Side-chain swaps in a minibinder against a DsrE family protein

The target was a bacterial DsrE family protein: MAEELKLLIHVAQKERWDIATKNALNFLKTAKEGETLKVVLIANGDSVTRCTKCDRALFDNLKQLVLDGGKVFLCENSLRNFEIPKSRLPEVFDTVPAAIRALVDYQRDGWIYVRP

The starting minibinder was: SPYELMKAMSPEQIREMIQEALRDLLELGDVSHPDEVRAFIERAEKAKTKEEFAALLDEILAQAKKNGDADYIVWLLAQNA

Folding the sequences together gives this model.
């Protein structure tokens, strides 16, 4: 039987984007025959403040992650707290109403939690 | 697209969008040829009409495609619109 491995990466601090994104990219490269790998990043707290003007290296890695099938969600509550409108986000980002709820829902759905 | 953004902007707003995006590119973009970017900033200072800015943007994006920067520069433009 093919096995589905679902990785949930929590980004809670702006300094963790680089390692979190690289972990996700590296994870997707580890697929063995018959495996389906999925990765989701959920970001909250001050991590969202880096998403309006990020450096080239992070931008390229996030773009590659989405091209490889990853999903990246920012917490709408956090965006509101930092006064960042959704219209200023790069297209690679999607949003969830509340990151903490999404983290619970994903873990209940069999996603394995990692906080780099 | 950056061309759609320009439709609602004055020439001065377009100049600022282009120049600020190019300054962000120098700061954040790890550019191989910063003199080329600085030359585009100078040309944006001298341009006056929307037609001149559109022509300049054509050249910026053509160079960005050669450098693999096109998506990044388009995003930077949107951030500064």
């Amino acid at each position: 039987m093919a096995e589905e491995l679902k990785l949930l990466i929590h980004v809670a601090q702006k300094e963790r984007w680089d390692i979190a994104t690289k972990n996700a990219l590296n994870f997707l490269k580890t697929a063995k025959e018959g495996e389906t790998l999925k990765v989701v990043l959920i970001a909250n707290g001050d991590s969202v403040t880096r998403c309006t003007k990020c450096d080239r290296a992070l931008f390229d890695n996030l773009k590659q992650l989405v091209l490889d099938g990853g999903k990246v969600f920012l917490c709408e509550n956090s965006l509101r707290n930092f006064e960042i409108p959704k219209s200023r986000l790069p297209e690679v980002f999607d949003t969830v109403p509340a990151a903490i709820r999404a983290l619970v829902d994903y873990q209940r759905d069999g996603w394995i939690y990692v906080r780099p | 697209s950056p061309y759609e953004l320009m439709k609602a902007m004055s020439p001065e707003q377009i100049r600022e969008m282009i120049q600020e995006a190019l300054r962000d590119l120098l700061e954040l973009g790890d550019v191989s040829h910063p003199d080329e970017v600085r030359a585009f900033i100078e040309r944006a200072e001298k341009a006056k009409t929307k037609e001149e800015f559109a022509a300049l943007l054509d050249e910026i994006l053509a160079q960005a495609k050669k450098n693999g920067d096109a998506d990044y520069i388009v995003w930077l433009l949107a951030q500064n619109a």

All structures and changes in binding described here were predicted, not measured.

The first variant carried L28Q+D69E+D71L+Y72F. Binder loop residue L28 had rested on target K53 and D55, sharing a backbone hydrogen bond with R56. In binder helix 5, D69 and D71 had formed salt bridges with target R56 and K63, while Y72 hydrogen-bonded to the target backbone at C54 and R56. Predicted association was strongly disfavored relative to the start. No reliable pose emerged, and no single swap could be blamed.

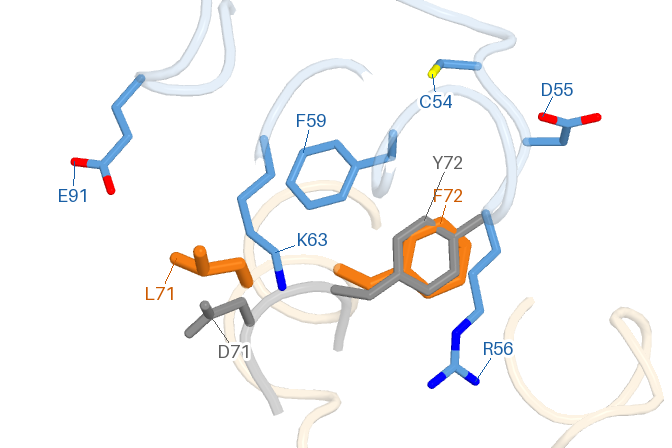
Y72F and D71L near target C54, R56, F59 and K63, with old side chains gray, new ones orange and target residues blue. Throughout, dashed lines are the polar contacts of just the one model drawn; the description keeps to bonds found in a majority of the models.

Y72H changed only the tyrosine, whose ring had lain against target D55, R56 and F59. Modelled binding was severely impaired. Histidine kept the bond to target C54 but lost the bond to R56 and the packing on D55, probably because it was too short to bridge the same groups.

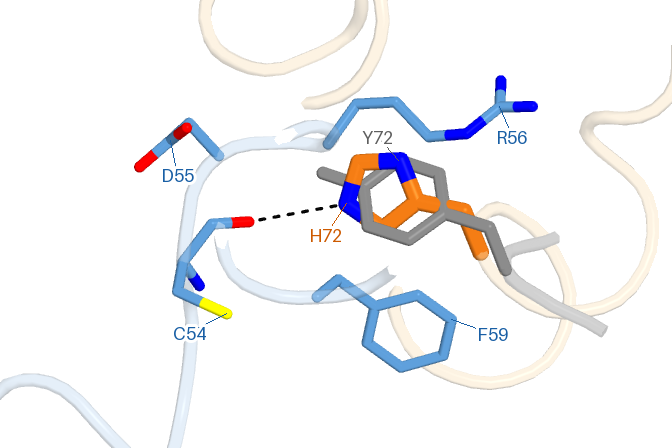
Y72H beside target C54, D55, R56 and F59.

W75Y replaced a helix 5 tryptophan that touched target T52, K53, C54, F59 and P90. Predicted affinity rose, making this the best design so far. Tyrosine still packed against target C54, F59 and P90 and added hydrogen bonds to the backbone from C51 through C54. Its hydroxyl apparently satisfied polar groups that tryptophan could not.

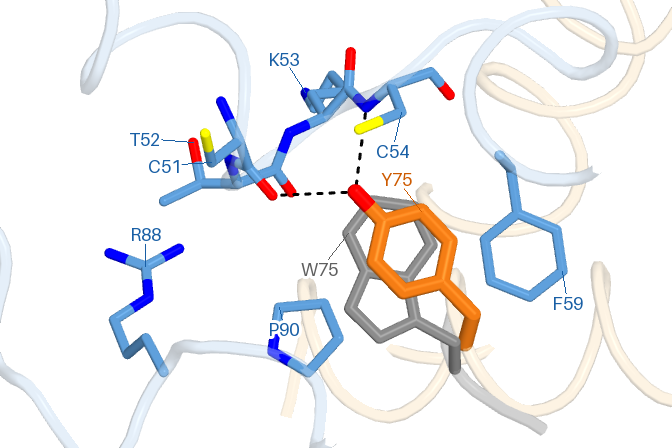
W75Y among target C51 to C54, F59 and P90.

With Y75 carried forward, L28Y+G29E+Y75V+Q79H altered that tyrosine, the loop leucine, a glycine grazing target R56, and a helix 5 glutamine bonded to target R88. The result was predicted to be a far poorer binder. It had no dependable pose, although valine's lack of both ring and hydroxyl plausibly contributed.

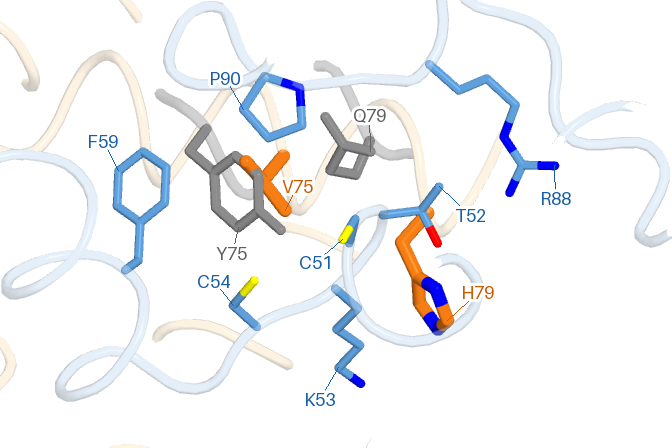
Y75V and Q79H near target T52, C54, F59 and R88.

F53L+K65R+A70L+I73F changed residues in binder helices 4 and 5 that had no lasting target contact. These swaps left expected affinity about unchanged and were not kept. The replacements also stayed off the target, which probably explained the tolerance.

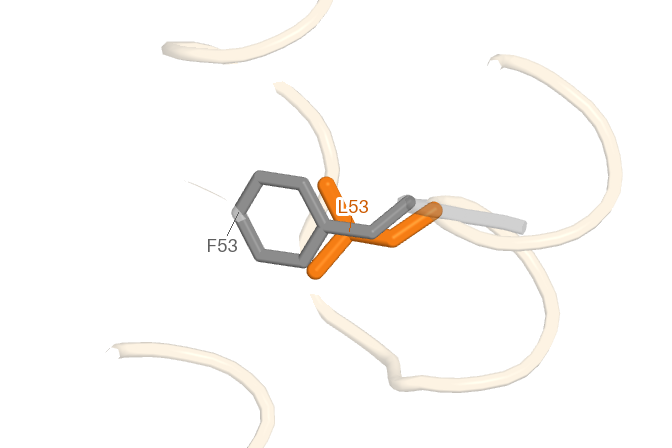
Binder swap F53L, with no target residue close enough to draw.

D24A+L28V+D69E+Y72T altered the helix 2 aspartate paired with target K53, along with binder residues holding the target stretch from K53 to F59. Computed association was heavily disfavored relative to the best design so far. No trustworthy pose was found, so lost charge pairing and aromatic packing remained only possible causes.

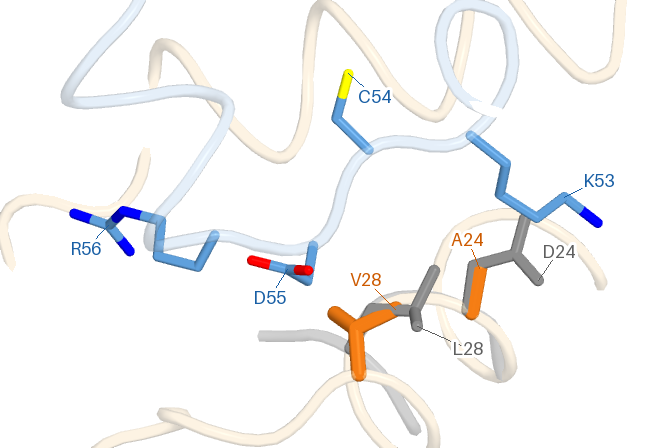
L28V and D24A, laid onto the earlier design's pose, near target K53 to R56.

A78Q lengthened a helix 5 residue that made no regular contact with the target. Predicted binding was essentially preserved, and the swap was set aside. The glutamine found no steady partner either, so it seemingly added little here.

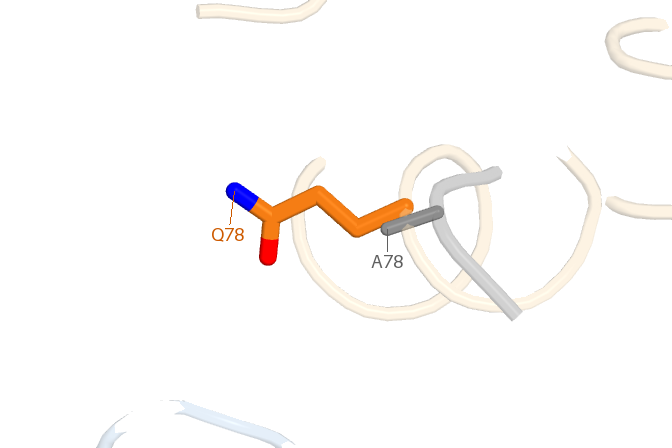
A78Q, with no target residue in drawing range.

L28H+G29W changed the binder loop where leucine lay on target K53 and D55 and glycine brushed R56. Modelled affinity fell sharply. Histidine only grazed target D55 and R56, tryptophan found no stable contact, and binder D24 lost its salt bridge to target K53. The two rings together apparently fitted this surface poorly.

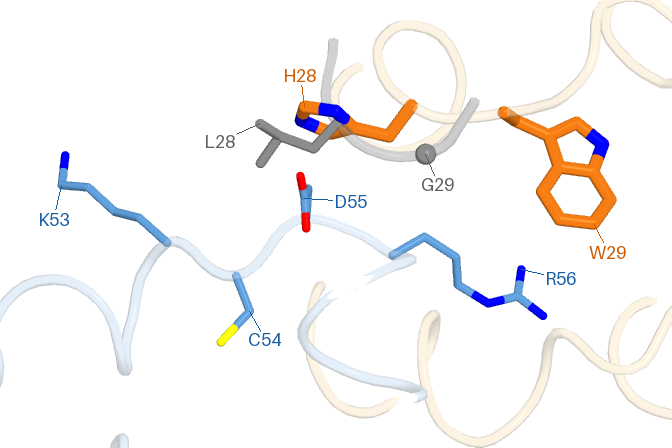
L28H and G29W beside target K53 to R56.

S32K put a positive charge at a binder loop position with no persistent target contact. It was predicted to leave binding much as it was, and was not retained. The lysine likewise engaged nothing on the target, presumably lying too far away to matter.

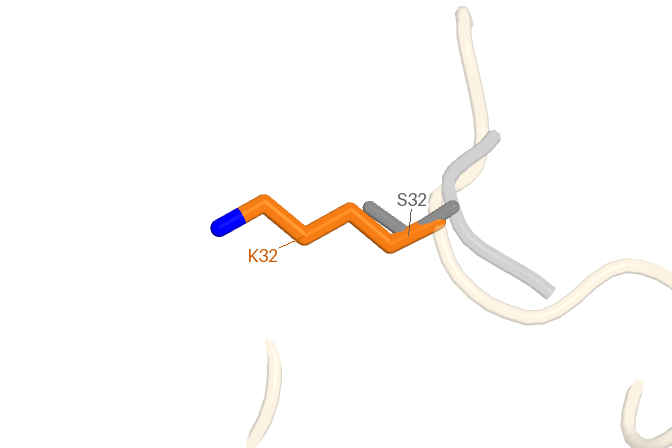
S32K, with no target residue near enough to show.

L28V shortened the loop leucine that rested on target K53 and D55. Introducing it greatly decreased predicted affinity. Valine kept the contact with target D55 and the backbone bond to R56 but no longer reached K53. Leucine's extra length probably mattered because it could cover the nonpolar stem of that lysine.

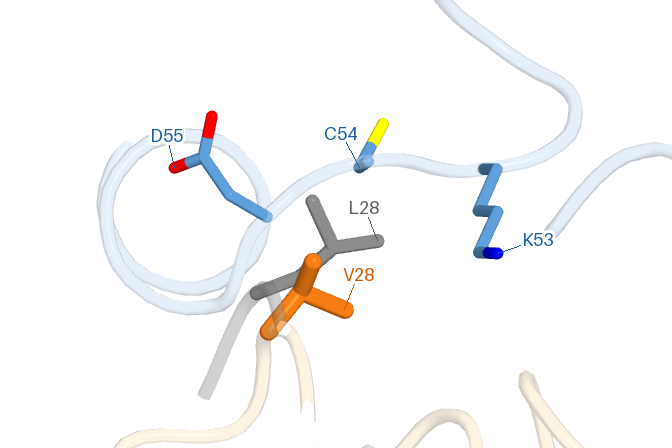
L28V beside target K53, C54 and D55.

L28S+D69T+Y72S+Y75K replaced that leucine, the aspartate paired with target R56, and both tyrosines bonded to the target backbone. Predicted association was strongly disfavored against the best design so far. The variant had no convincing pose, plausibly because so much nonpolar and aromatic surface disappeared at once.

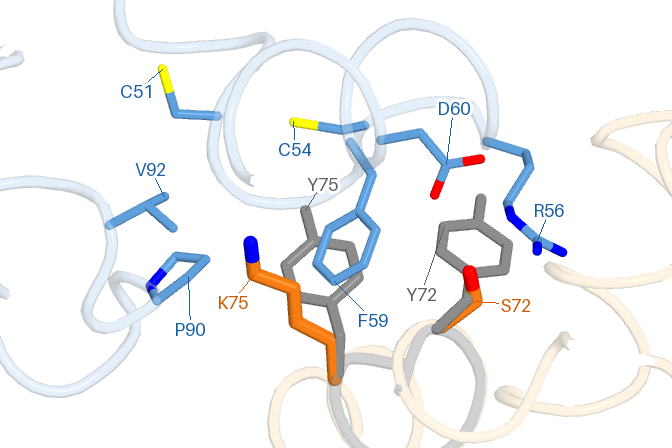
Y75K and Y72S, laid onto the earlier design's pose, near target C54, R56, F59 and P90.

G29Q+A78Q changed the loop glycine that skimmed target R56 and the helix 5 alanine that lacked a partner. Computed binding improved, and both swaps were carried forward. Binder Q29 lay against target R56 and hydrogen-bonded to it, while binder Q79 gained a bond to the backbone of target T52. Binder Q78 made no steady contact and had been neutral alone, so G29Q was the likelier source of the gain.

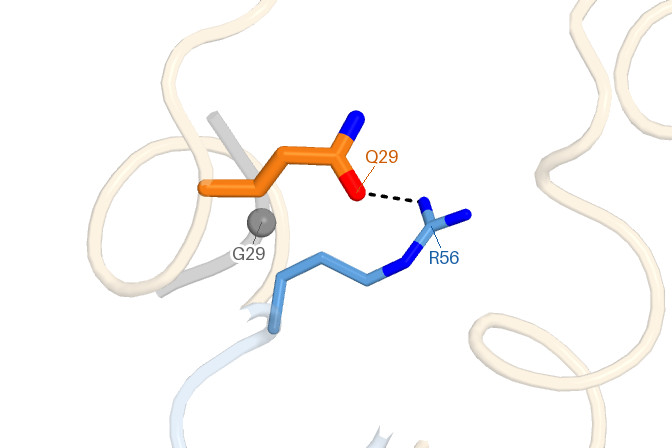
G29Q beside target R56.

D24N+L25F+E42A+I73V neutralized the aspartate paired with target K53 and changed noncontacting residues in binder helices 2, 3 and 5. Expected affinity rose, and this became the best design so far. Binder N24 scarcely touched target K53, and the other new residues stayed off the target. Binder Y75 regained a bond to the K53 backbone, while binder Q79 and N80 lost bonds to target T52 and K53, respectively. These contacts did not explain the gain, and no swap could be singled out.

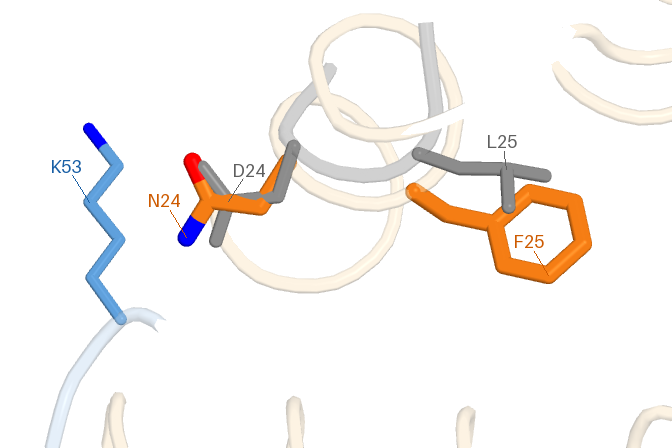
D24N and L25F near target K53.

L28H+Q29W+G68R+A81Y altered binder loop residues, the first three hydrogen-bonded to target R56 and the last, through its backbone, to target R88. The variant was predicted to be a much poorer binder. No reliable pose resulted, though crowding around target R56 by larger side chains was one possible cause.

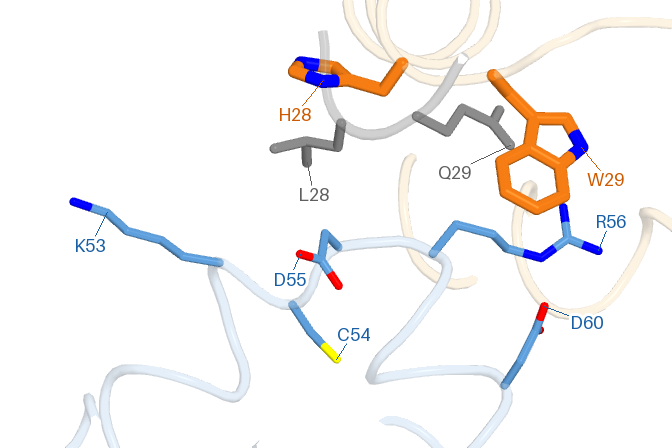
L28H and Q29W near target K53 to R56 and D60.

E27P replaced a helix 2 glutamate that formed a salt bridge with target K53. The swap greatly decreased modelled affinity. Proline made no lasting contact, and neighboring binder L28 lost its hold on target K53, D55 and R56. Proline lacks an amide hydrogen and restricts the backbone, so it probably displaced the loop besides removing the charge.

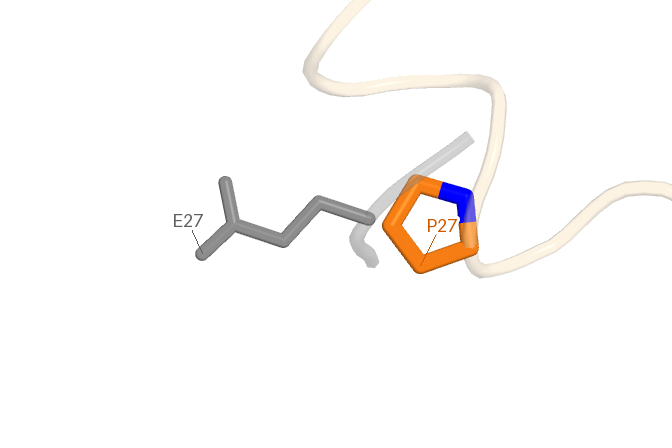
E27P, with the old binder laid onto the new pose and no target residue close enough to draw.

Y72F+Y75N changed both helix 5 tyrosines, which touched target F59 and bonded to the backbone around target C54. Computed association was heavily disfavored relative to the best design so far. Binder F72 kept its packing and N75 still met target F59 and P90, but neither hydrogen-bonded to the backbone. This suggested that the hydroxyls mattered, although their loss could not be separated from that of the ring at position 75.

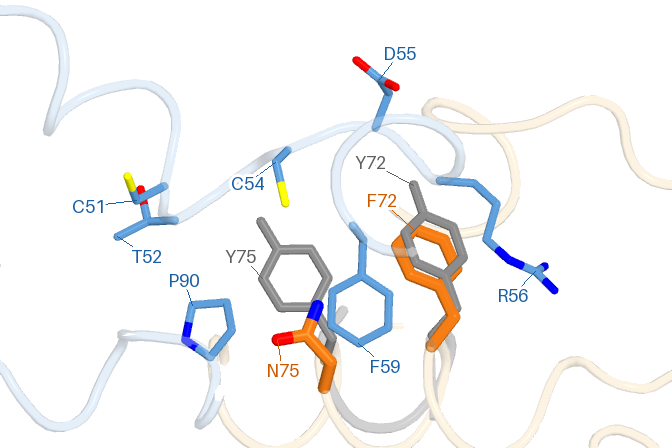
Y75N and Y72F among target C51, C54, R56, F59 and P90.

K7A+N24D+Q29G+Q78A changed a noncontacting helix 1 lysine and reversed three earlier swaps. Binder N24 had grazed target K53, Q29 had held target R56, and Q78 by then bonded to the backbone of target S87. Predicted binding was impaired. The aspartate restored its salt bridge, but the bonds from binder positions 29 and 78 vanished, which may have outweighed it.

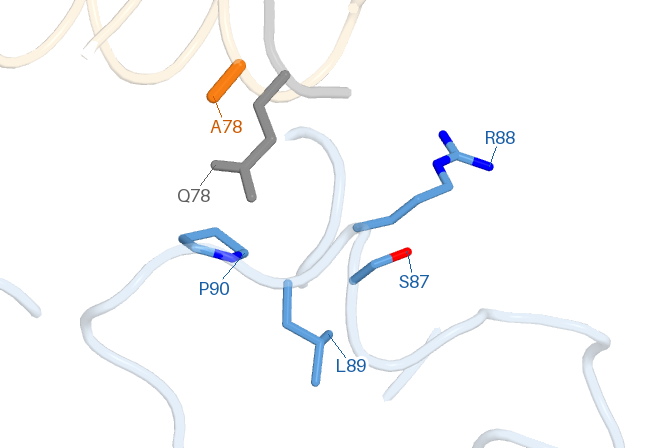
Q78A near target S87, R88, L89 and P90.

The best design overall carried D24N+L25F+G29Q+E42A+I73V+W75Y+A78Q and was predicted to bind far better than the start, with a confidently modelled interface: SPYELMKAMSPEQIREMIQEALRNFLELQDVSHPDEVRAFIARAEKAKTKEEFAALLDEILAQAKKNGDADYVVYLLQQNA

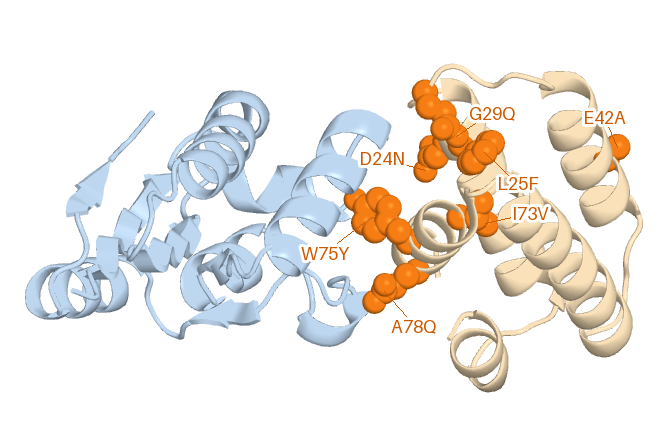
The final complex, with the target pale blue, the binder pale orange and side chains that differ from the start as orange spheres.

The predictions favored a binder that gripped the target from C51 to R56 while covering nearby F59 and P90. Tyrosines at binder positions 72 and 75 suited this surface, apparently by combining aromatic packing with hydroxyls that reached the backbone. In the binder loop, leucine was preferred at 28 against target K53 and D55, and glutamine at 29 seemed to help by engaging R56. Acidic binder residues 27, 69 and 71 paired with target K53, R56 and K63, though their charges were never tested in isolation, and the salt bridge from 24 was dispensable in the final combination. Binder Q78, Q79 and the A81 backbone added hydrogen bonds at target S87 and R88.

The predictions disfavored proline at binder position 27, the shorter valine at 28, rings at 28 and 29 together, histidine at 72, and removal of both tyrosines. Swaps confined to positions away from the target made little predicted difference.